# Substitutions in a minibinder directed at a YjgF family translation initiation inhibitor

The target was a YjgF family translation initiation inhibitor from Pseudomonadota, or possibly one domain of it: MNNTNTQAFTIINPNELYDPRANGYSHVSIVQPNMRTIHIAGQGGENKNGELSQDFDQQVQQVFYNIQHALTSAQAQLQDIAVLRILVVDHDAEKLQKLTHIMQRLWKNHVFPVCTLIPVPCLALKDMQIEIEATAYTA

The starting design was a minibinder of 79 residues: MYEDFPKLLQRNLLKAIEHYNETDDTEEIELIDEKGRKHKVSPERNSKGKIFGFVLELADDDILFLLPDAAEVLRKALQ

The target site comprised helical residues from Asp57 to His69 and from His101 to Leu106, a loop bearing Lys108, Asn109 and His110, and a patch around Gln77. The binder met it mainly through strands 2, 3 and 4 and the loop after strand 4. Nothing was measured in the laboratory; all structures and effects came from computational prediction. Each mutant was made from, and compared with, the current lead, initially the starting design.

(1) Asp61Gly removed a side chain from binder strand 4. The aspartate had rested against target Asn109, with a backbone hydrogen bond to His110. The variant was predicted to keep the affinity of the current lead and was not adopted. Glycine preserved the backbone bond, suggesting that the side chain added little in this setting.

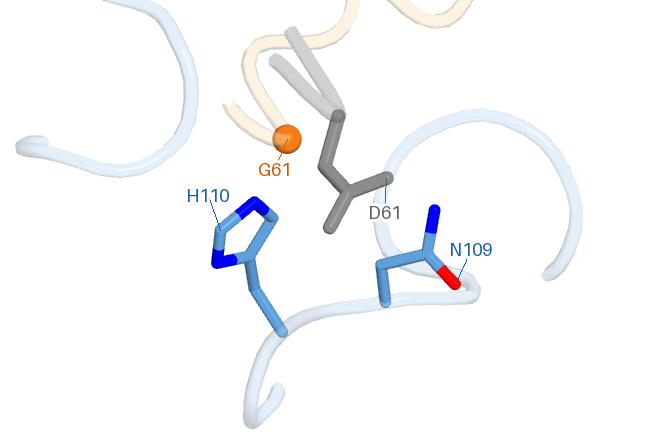
Asp61Gly beside target Asn109 and His110, with the old side chain gray, the new residue orange and target residues blue. Throughout, dashed lines are the polar contacts of just the one model drawn; the text counts only contacts that most of the models share.

(2) Phe65Tyr added a hydroxyl to a strand 4 ring that lay against target Gln61 and Leu106, at a position with a backbone hydrogen bond to Gln68. With tyrosine present, the binder's hold was expected to loosen. The complex could not be modelled reliably, but the site may have lacked room for a longer, more polar side chain.

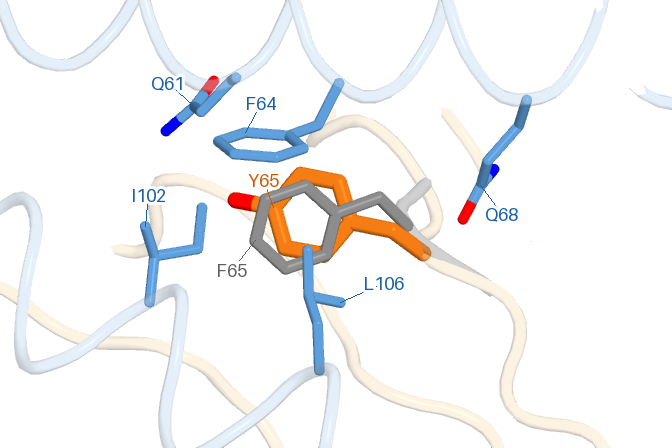
Phe65Tyr among target Gln61, Phe64, Gln68, Ile102 and Leu106.

(3) Leu66His placed an imidazole on strand 4, where leucine had made a backbone hydrogen bond to target Gln61. The resulting complex was predicted to be less stable, and its geometry was uncertain. Histidine offers the same backbone groups, so the loss may have reflected poorer hydrophobic support for the strand.

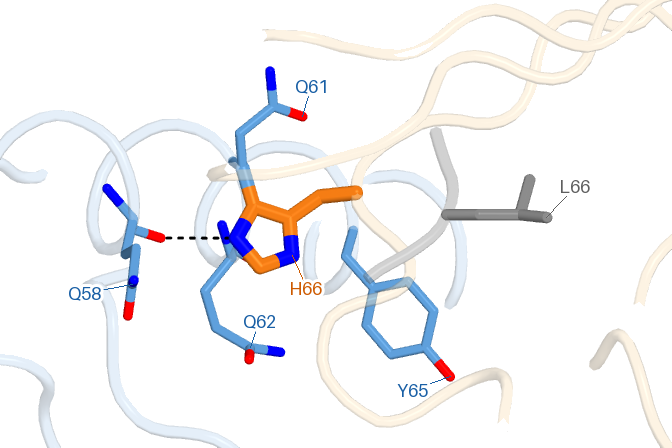
Leu66His near target Gln58, Gln61, Gln62 and Tyr65.

(4) Leu67Gly stripped the side chain from a binder loop residue nestled against target Gln61, Gln62 and Tyr65. The variant was predicted to lose affinity. No dependable binding arrangement emerged; glycine probably gave up nonpolar contact with the helix while making the loop more flexible.

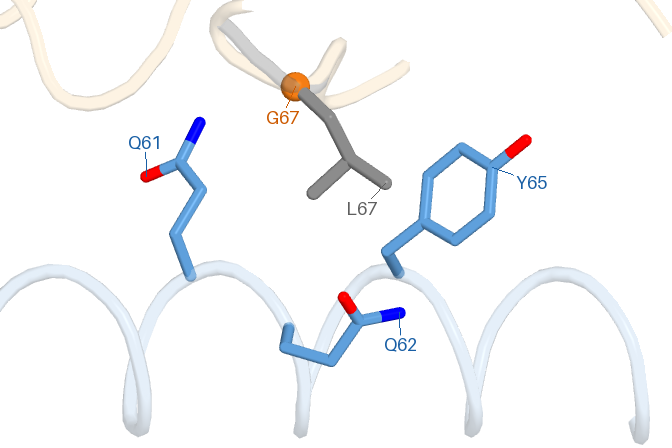
Leu67Gly laid onto the earlier design's pose, with target Gln61, Gln62 and Tyr65.

(5) Phe65Ala left only a methyl group in place of the strand 4 side chain that contacted target Gln61 and Leu106. With alanine present, the binder's hold was predicted to tighten greatly, and this mutant became the current lead. The ring's contacts disappeared, but the backbone bond to target Gln68 remained. Binder Leu64 now met Gln68, binder Met1 exchanged that residue for target Tyr65, and binder Lys40 approached the similarly charged target Lys108. The ring had plausibly been too bulky to let the strand settle.

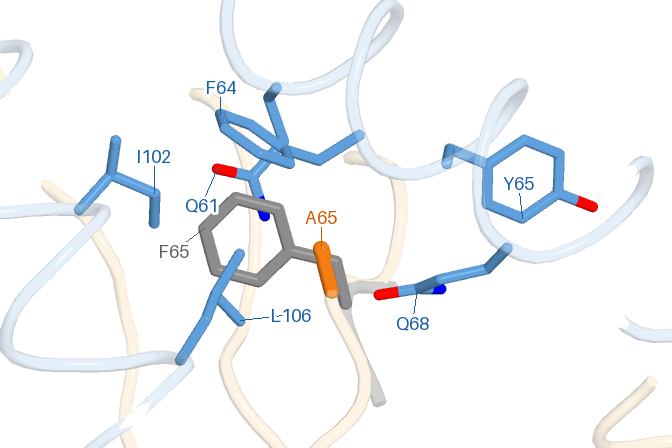
Phe65Ala among target Gln61, Phe64, Tyr65, Gln68, Ile102 and Leu106.

(6) Pro68Asn replaced a binder loop proline that leaned on target Gln58. The complex was computed to be far less stable, and the binder could not be placed with confidence. Proline restricts backbone rotation, so it may have held the neighbouring Leu67 in position besides supplying a contact of its own.

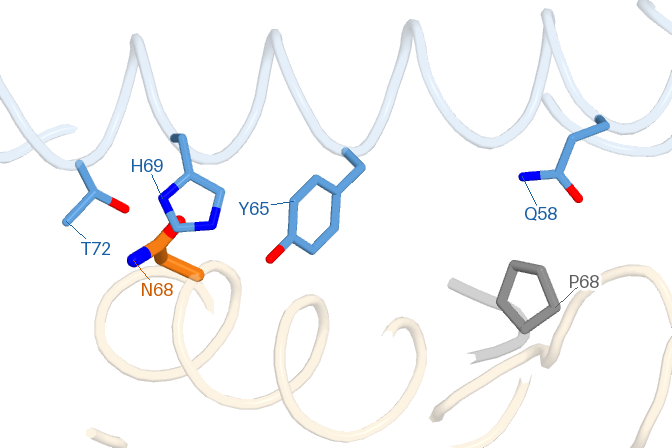
Pro68Asn laid onto the earlier design's pose, with target Gln58, Tyr65, His69 and Thr72.

(7) Leu64Asp introduced a negative charge on strand 4, where leucine had lain against target Gln68. The variant was predicted to lose much of its affinity. Its contacts could not be assigned, but aspartate is costly to shield from water and poorly suited to strands, and either property could have contributed.

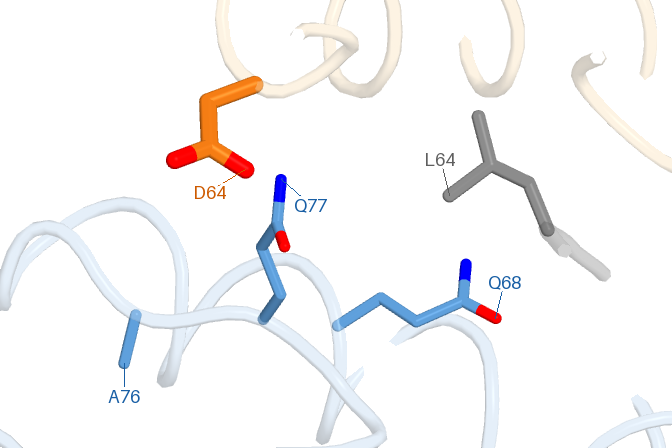
Leu64Asp superimposed on the earlier design's pose, with target Gln68, Ala76 and Gln77.

(8) Phe54Asn exchanged an aromatic ring for a small amide on strand 3, at a residue with a backbone hydrogen bond to target Gln61. With asparagine present, the hold was expected to loosen sharply. No reliable model of the complex resulted. The backbone contact alone did not explain this; the ring may have supported the binder's own fold.

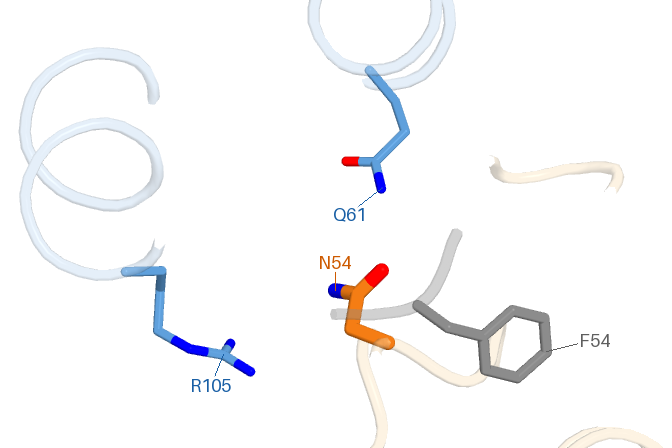
Phe54Asn superimposed on the earlier design's pose, with target Gln61 and Arg105.

(9) Leu64Ala shortened the strand 4 side chain that contacted target Gln68, without adding charge. The complex was predicted to be much less stable, and its arrangement was unresolved. Since alanine and aspartate both fared badly, the loss of leucine's hydrophobic bulk was the likeliest shared cause.

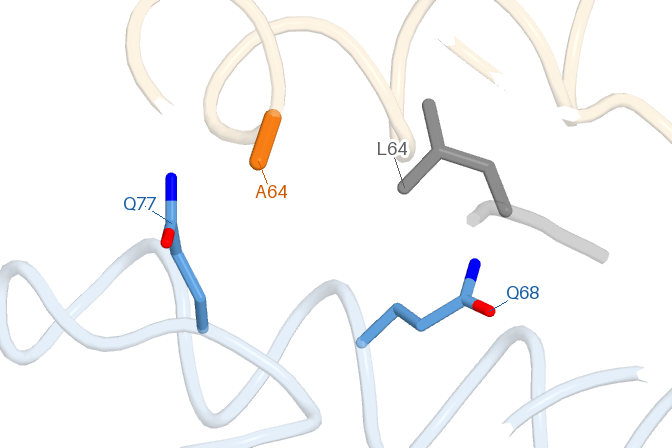
Leu64Ala laid onto the earlier design's pose, with target Gln68 and Gln77.

(10) Ala65Asn put an amide on strand 4, where alanine had made only a backbone hydrogen bond to target Gln68. A large loss of affinity was predicted. Asparagine kept that bond and both touched and hydrogen bonded to target Gln61, while contacts were gained elsewhere with Arg105 and Lys108. However, binder Phe54 lost its backbone bond to Gln61, and binder Asp61 no longer rested on target Asn109. The amide may have crowded the strand and competed for Gln61.

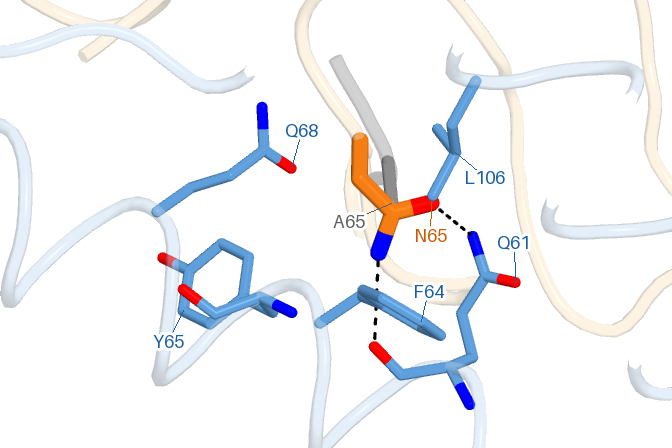
Ala65Asn among target Gln61, Phe64, Tyr65, Gln68 and Leu106.

(11) Met1Leu altered the binder's N-terminal residue, which lay against target Tyr65 and His69. With leucine present, the predicted hold was about the same, and methionine was retained. Leucine only grazed those residues and Gln68, suggesting that close contact at the terminus mattered little.

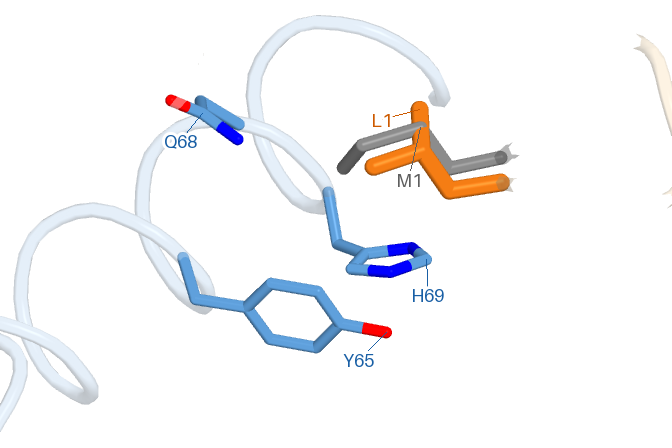
Met1Leu near target Tyr65, Gln68 and His69.

(12) Asp61Gly was tested again, now alongside Ala65. Here the aspartate touched target Asn109 and had backbone hydrogen bonds to both Asn109 and His110. The complex was predicted to be more stable, and the mutant became the current lead. Glycine kept only the bond to Asn109, and binder Leu67 lost contact with target Gln61, so the contacts did not explain the gain. Backbone freedom may have become useful only once position 65 was small, which would fit the neutral result of mutant 1.

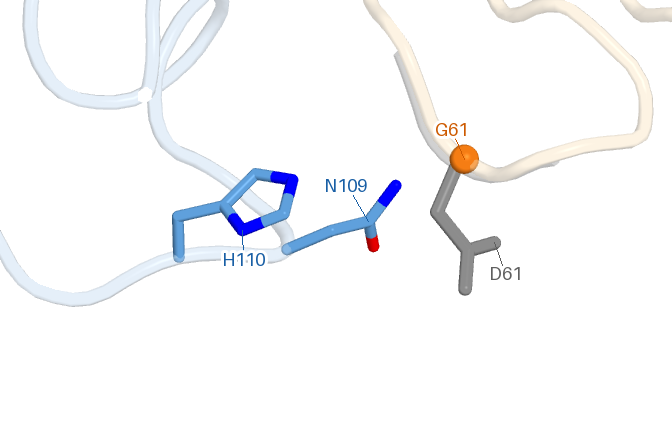
Asp61Gly beside target Asn109 and His110.

(13) Lys50Ala removed a positive charge from a binder loop that brushed target Gln58. The variant was expected to match the current lead in affinity and was not kept. Alanine made no persistent target contact, although binder Leu67 again met target Gln61. The lysine appeared dispensable.

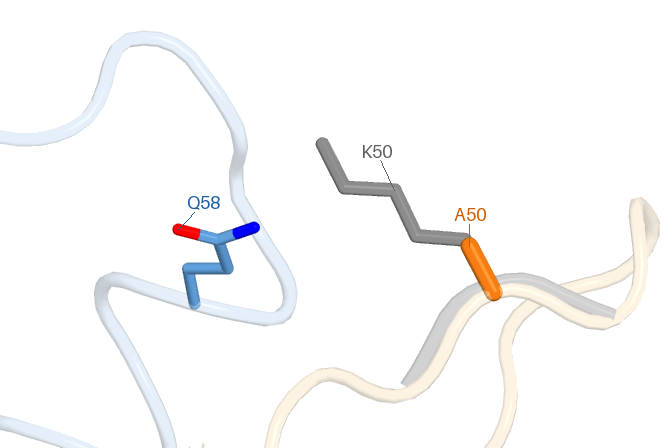
Lys50Ala near target Gln58.

(14) Glu57Lys reversed the charge of a strand 3 residue that formed a salt bridge with target Lys108 and a hydrogen bond to Asn109. With lysine present, the hold was predicted to loosen greatly. The new residue found no lasting partner, and binder Gly61 lost its backbone bond to Asn109. Contacts gained elsewhere with target Ile102, Arg105 and Leu106 did not compensate, probably because attraction to Lys108 had turned into repulsion.

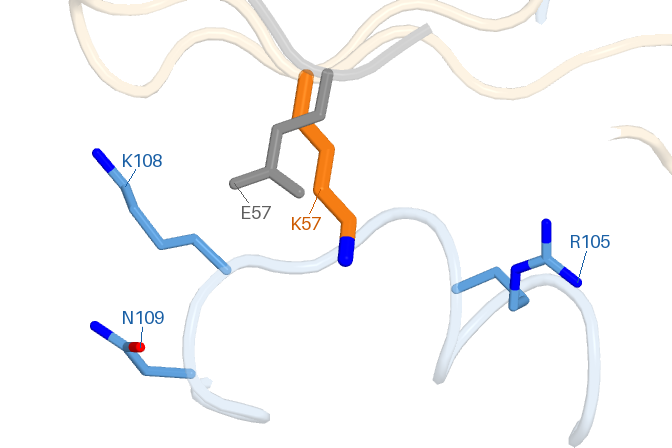
Glu57Lys near target Arg105, Lys108 and Asn109.

(15) Thr26Asp added a negative charge at a binder loop position with no consistent target contact. The complex was computed to be about as stable as before, and the current lead was unchanged. Aspartate also made no contact, and presumably lay too far away for its charge to matter.

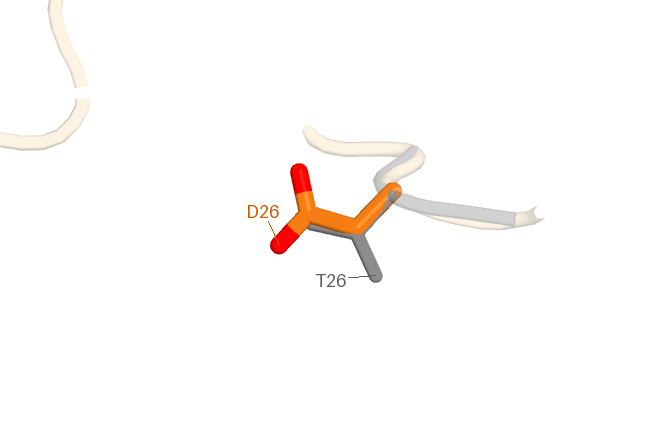
Thr26Asp, with no target residue close enough to be drawn.

(16) Lys50Thr put a short, neutral polar side chain in place of the loop lysine that skimmed target Gln58. Predicted affinity was essentially unchanged, and the substitution was not carried forward. As with alanine, the position lost touch with the target while binder Leu67 regained target Gln61, again suggesting a peripheral role.

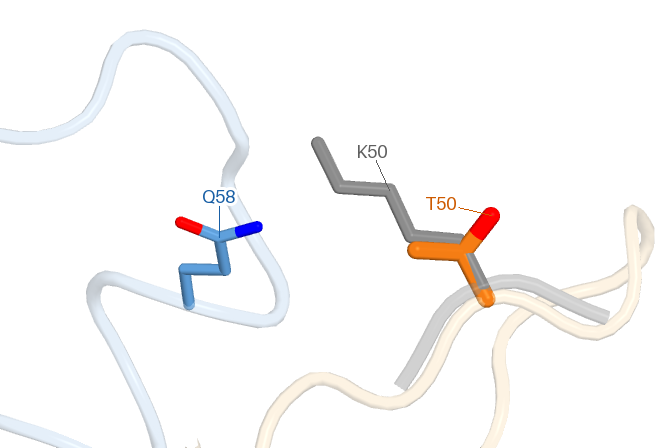
Lys50Thr near target Gln58.

(17) Asp62Arg placed a long, basic side chain on strand 4, where aspartate had only just reached target Gln77 and Gln79. With arginine present, the hold was predicted to tighten, and this mutant became the current lead. Arginine lay against Gln77, binder Ile63 and Gly61 gained backbone hydrogen bonds to target Gln79 and His110, respectively, and binder Val55 met target Leu106. Binder Met1 lost its close contacts, and Glu57 its bond to target Asn109. Arginine's reach may have helped seat this end of the strand.

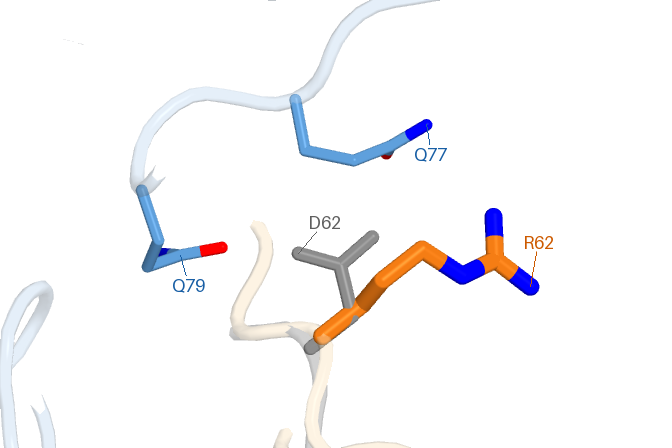
Asp62Arg beside target Gln77 and Gln79.

(18) Ala65Gln lengthened the side chain of the strand 4 residue with the backbone hydrogen bond to target Gln68. The complex was predicted to be far less stable. Glutamine retained that bond and pressed against target Gln61 and Phe64, but binder Phe54 lost its backbone bond to Gln61, as it had with asparagine. Binder Phe52 also left target Gln58, and binder Glu44 traded its bond to target His101 for added contact with Arg105. Crowding was again the likely cause.

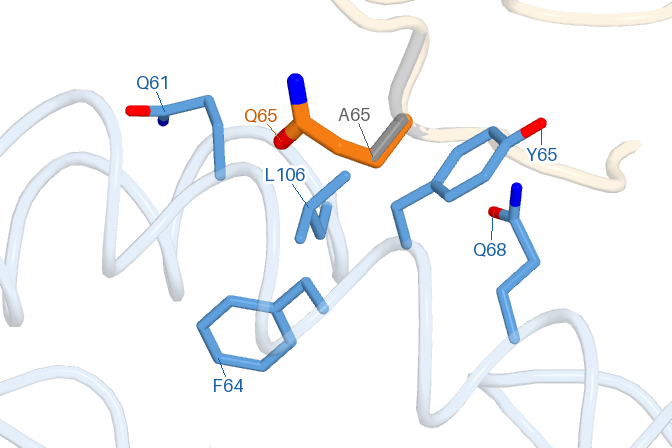
Ala65Gln among target Gln61, Phe64, Tyr65, Gln68 and Leu106.

(19) Met1Thr placed a small polar residue at the binder's N terminus, by then in only glancing contact with target Tyr65, Gln68 and His69. The variant was predicted to keep about the same affinity and was not adopted. Threonine brushed His69 alone, consistent with a terminus that contributed little.

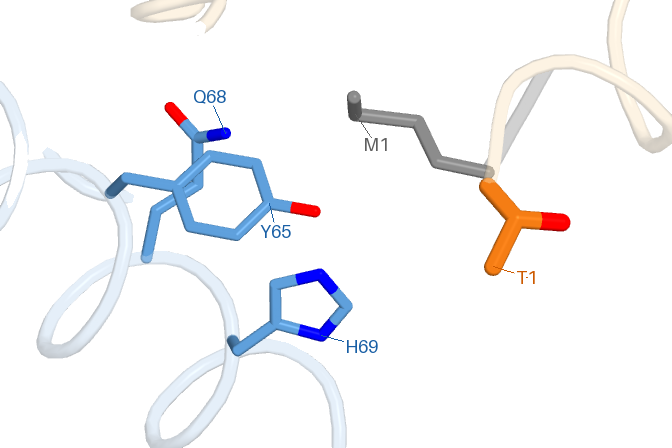
Met1Thr near target Tyr65, Gln68 and His69.

The best design overall was mutant 17, which combined Phe65Ala, Asp61Gly and Asp62Arg. Its interface was modelled with confidence, and it was predicted to bind far better than the starting design.

Its sequence was: MYEDFPKLLQRNLLKAIEHYNETDDTEEIELIDEKGRKHKVSPERNSKGKIFGFVLELADGRILALLPDAAEVLRKALQ

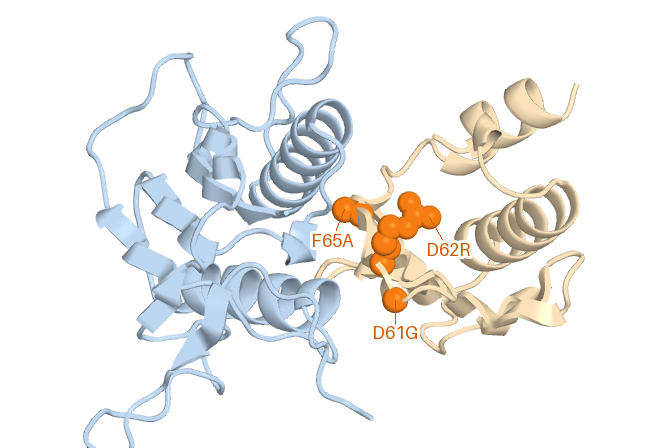
The final complex, with the target pale blue, the binder pale orange and side chains that differ from the start as orange spheres.

Overall, the predictions favored a binder whose backbone could closely approach the target's polar residues. In the final model, binder Gly61, Ile63 and Ala65 made backbone hydrogen bonds to target His110, Gln79 and Gln68, respectively, while binder Phe54 and Leu66 did so to target Gln61. A small side chain was preferred at binder position 65, where alanine outperformed both aromatics and both amides despite making few contacts. With that alanine in place, the predictions also favored glycine at 61, followed by the long arginine at 62.

Around these positions, the predictions favored keeping hydrophobic bulk at binder Phe54, Leu64, Leu66 and Leu67, along with the rigid Pro68. Facing target Lys108, they favored the acidic Glu57. Binder Glu28 and Glu44 formed further salt bridges to target Lys108 and Arg105, and binder Val55 and Ile63 covered target Leu106, although none of these four was varied. Binder positions 1, 26 and 50 tolerated the substitutions tried. The changes that the predictions disfavored were enlarging position 65, exchanging the hydrophobic residues or Pro68 for small or polar ones, and placing a positive charge at position 57.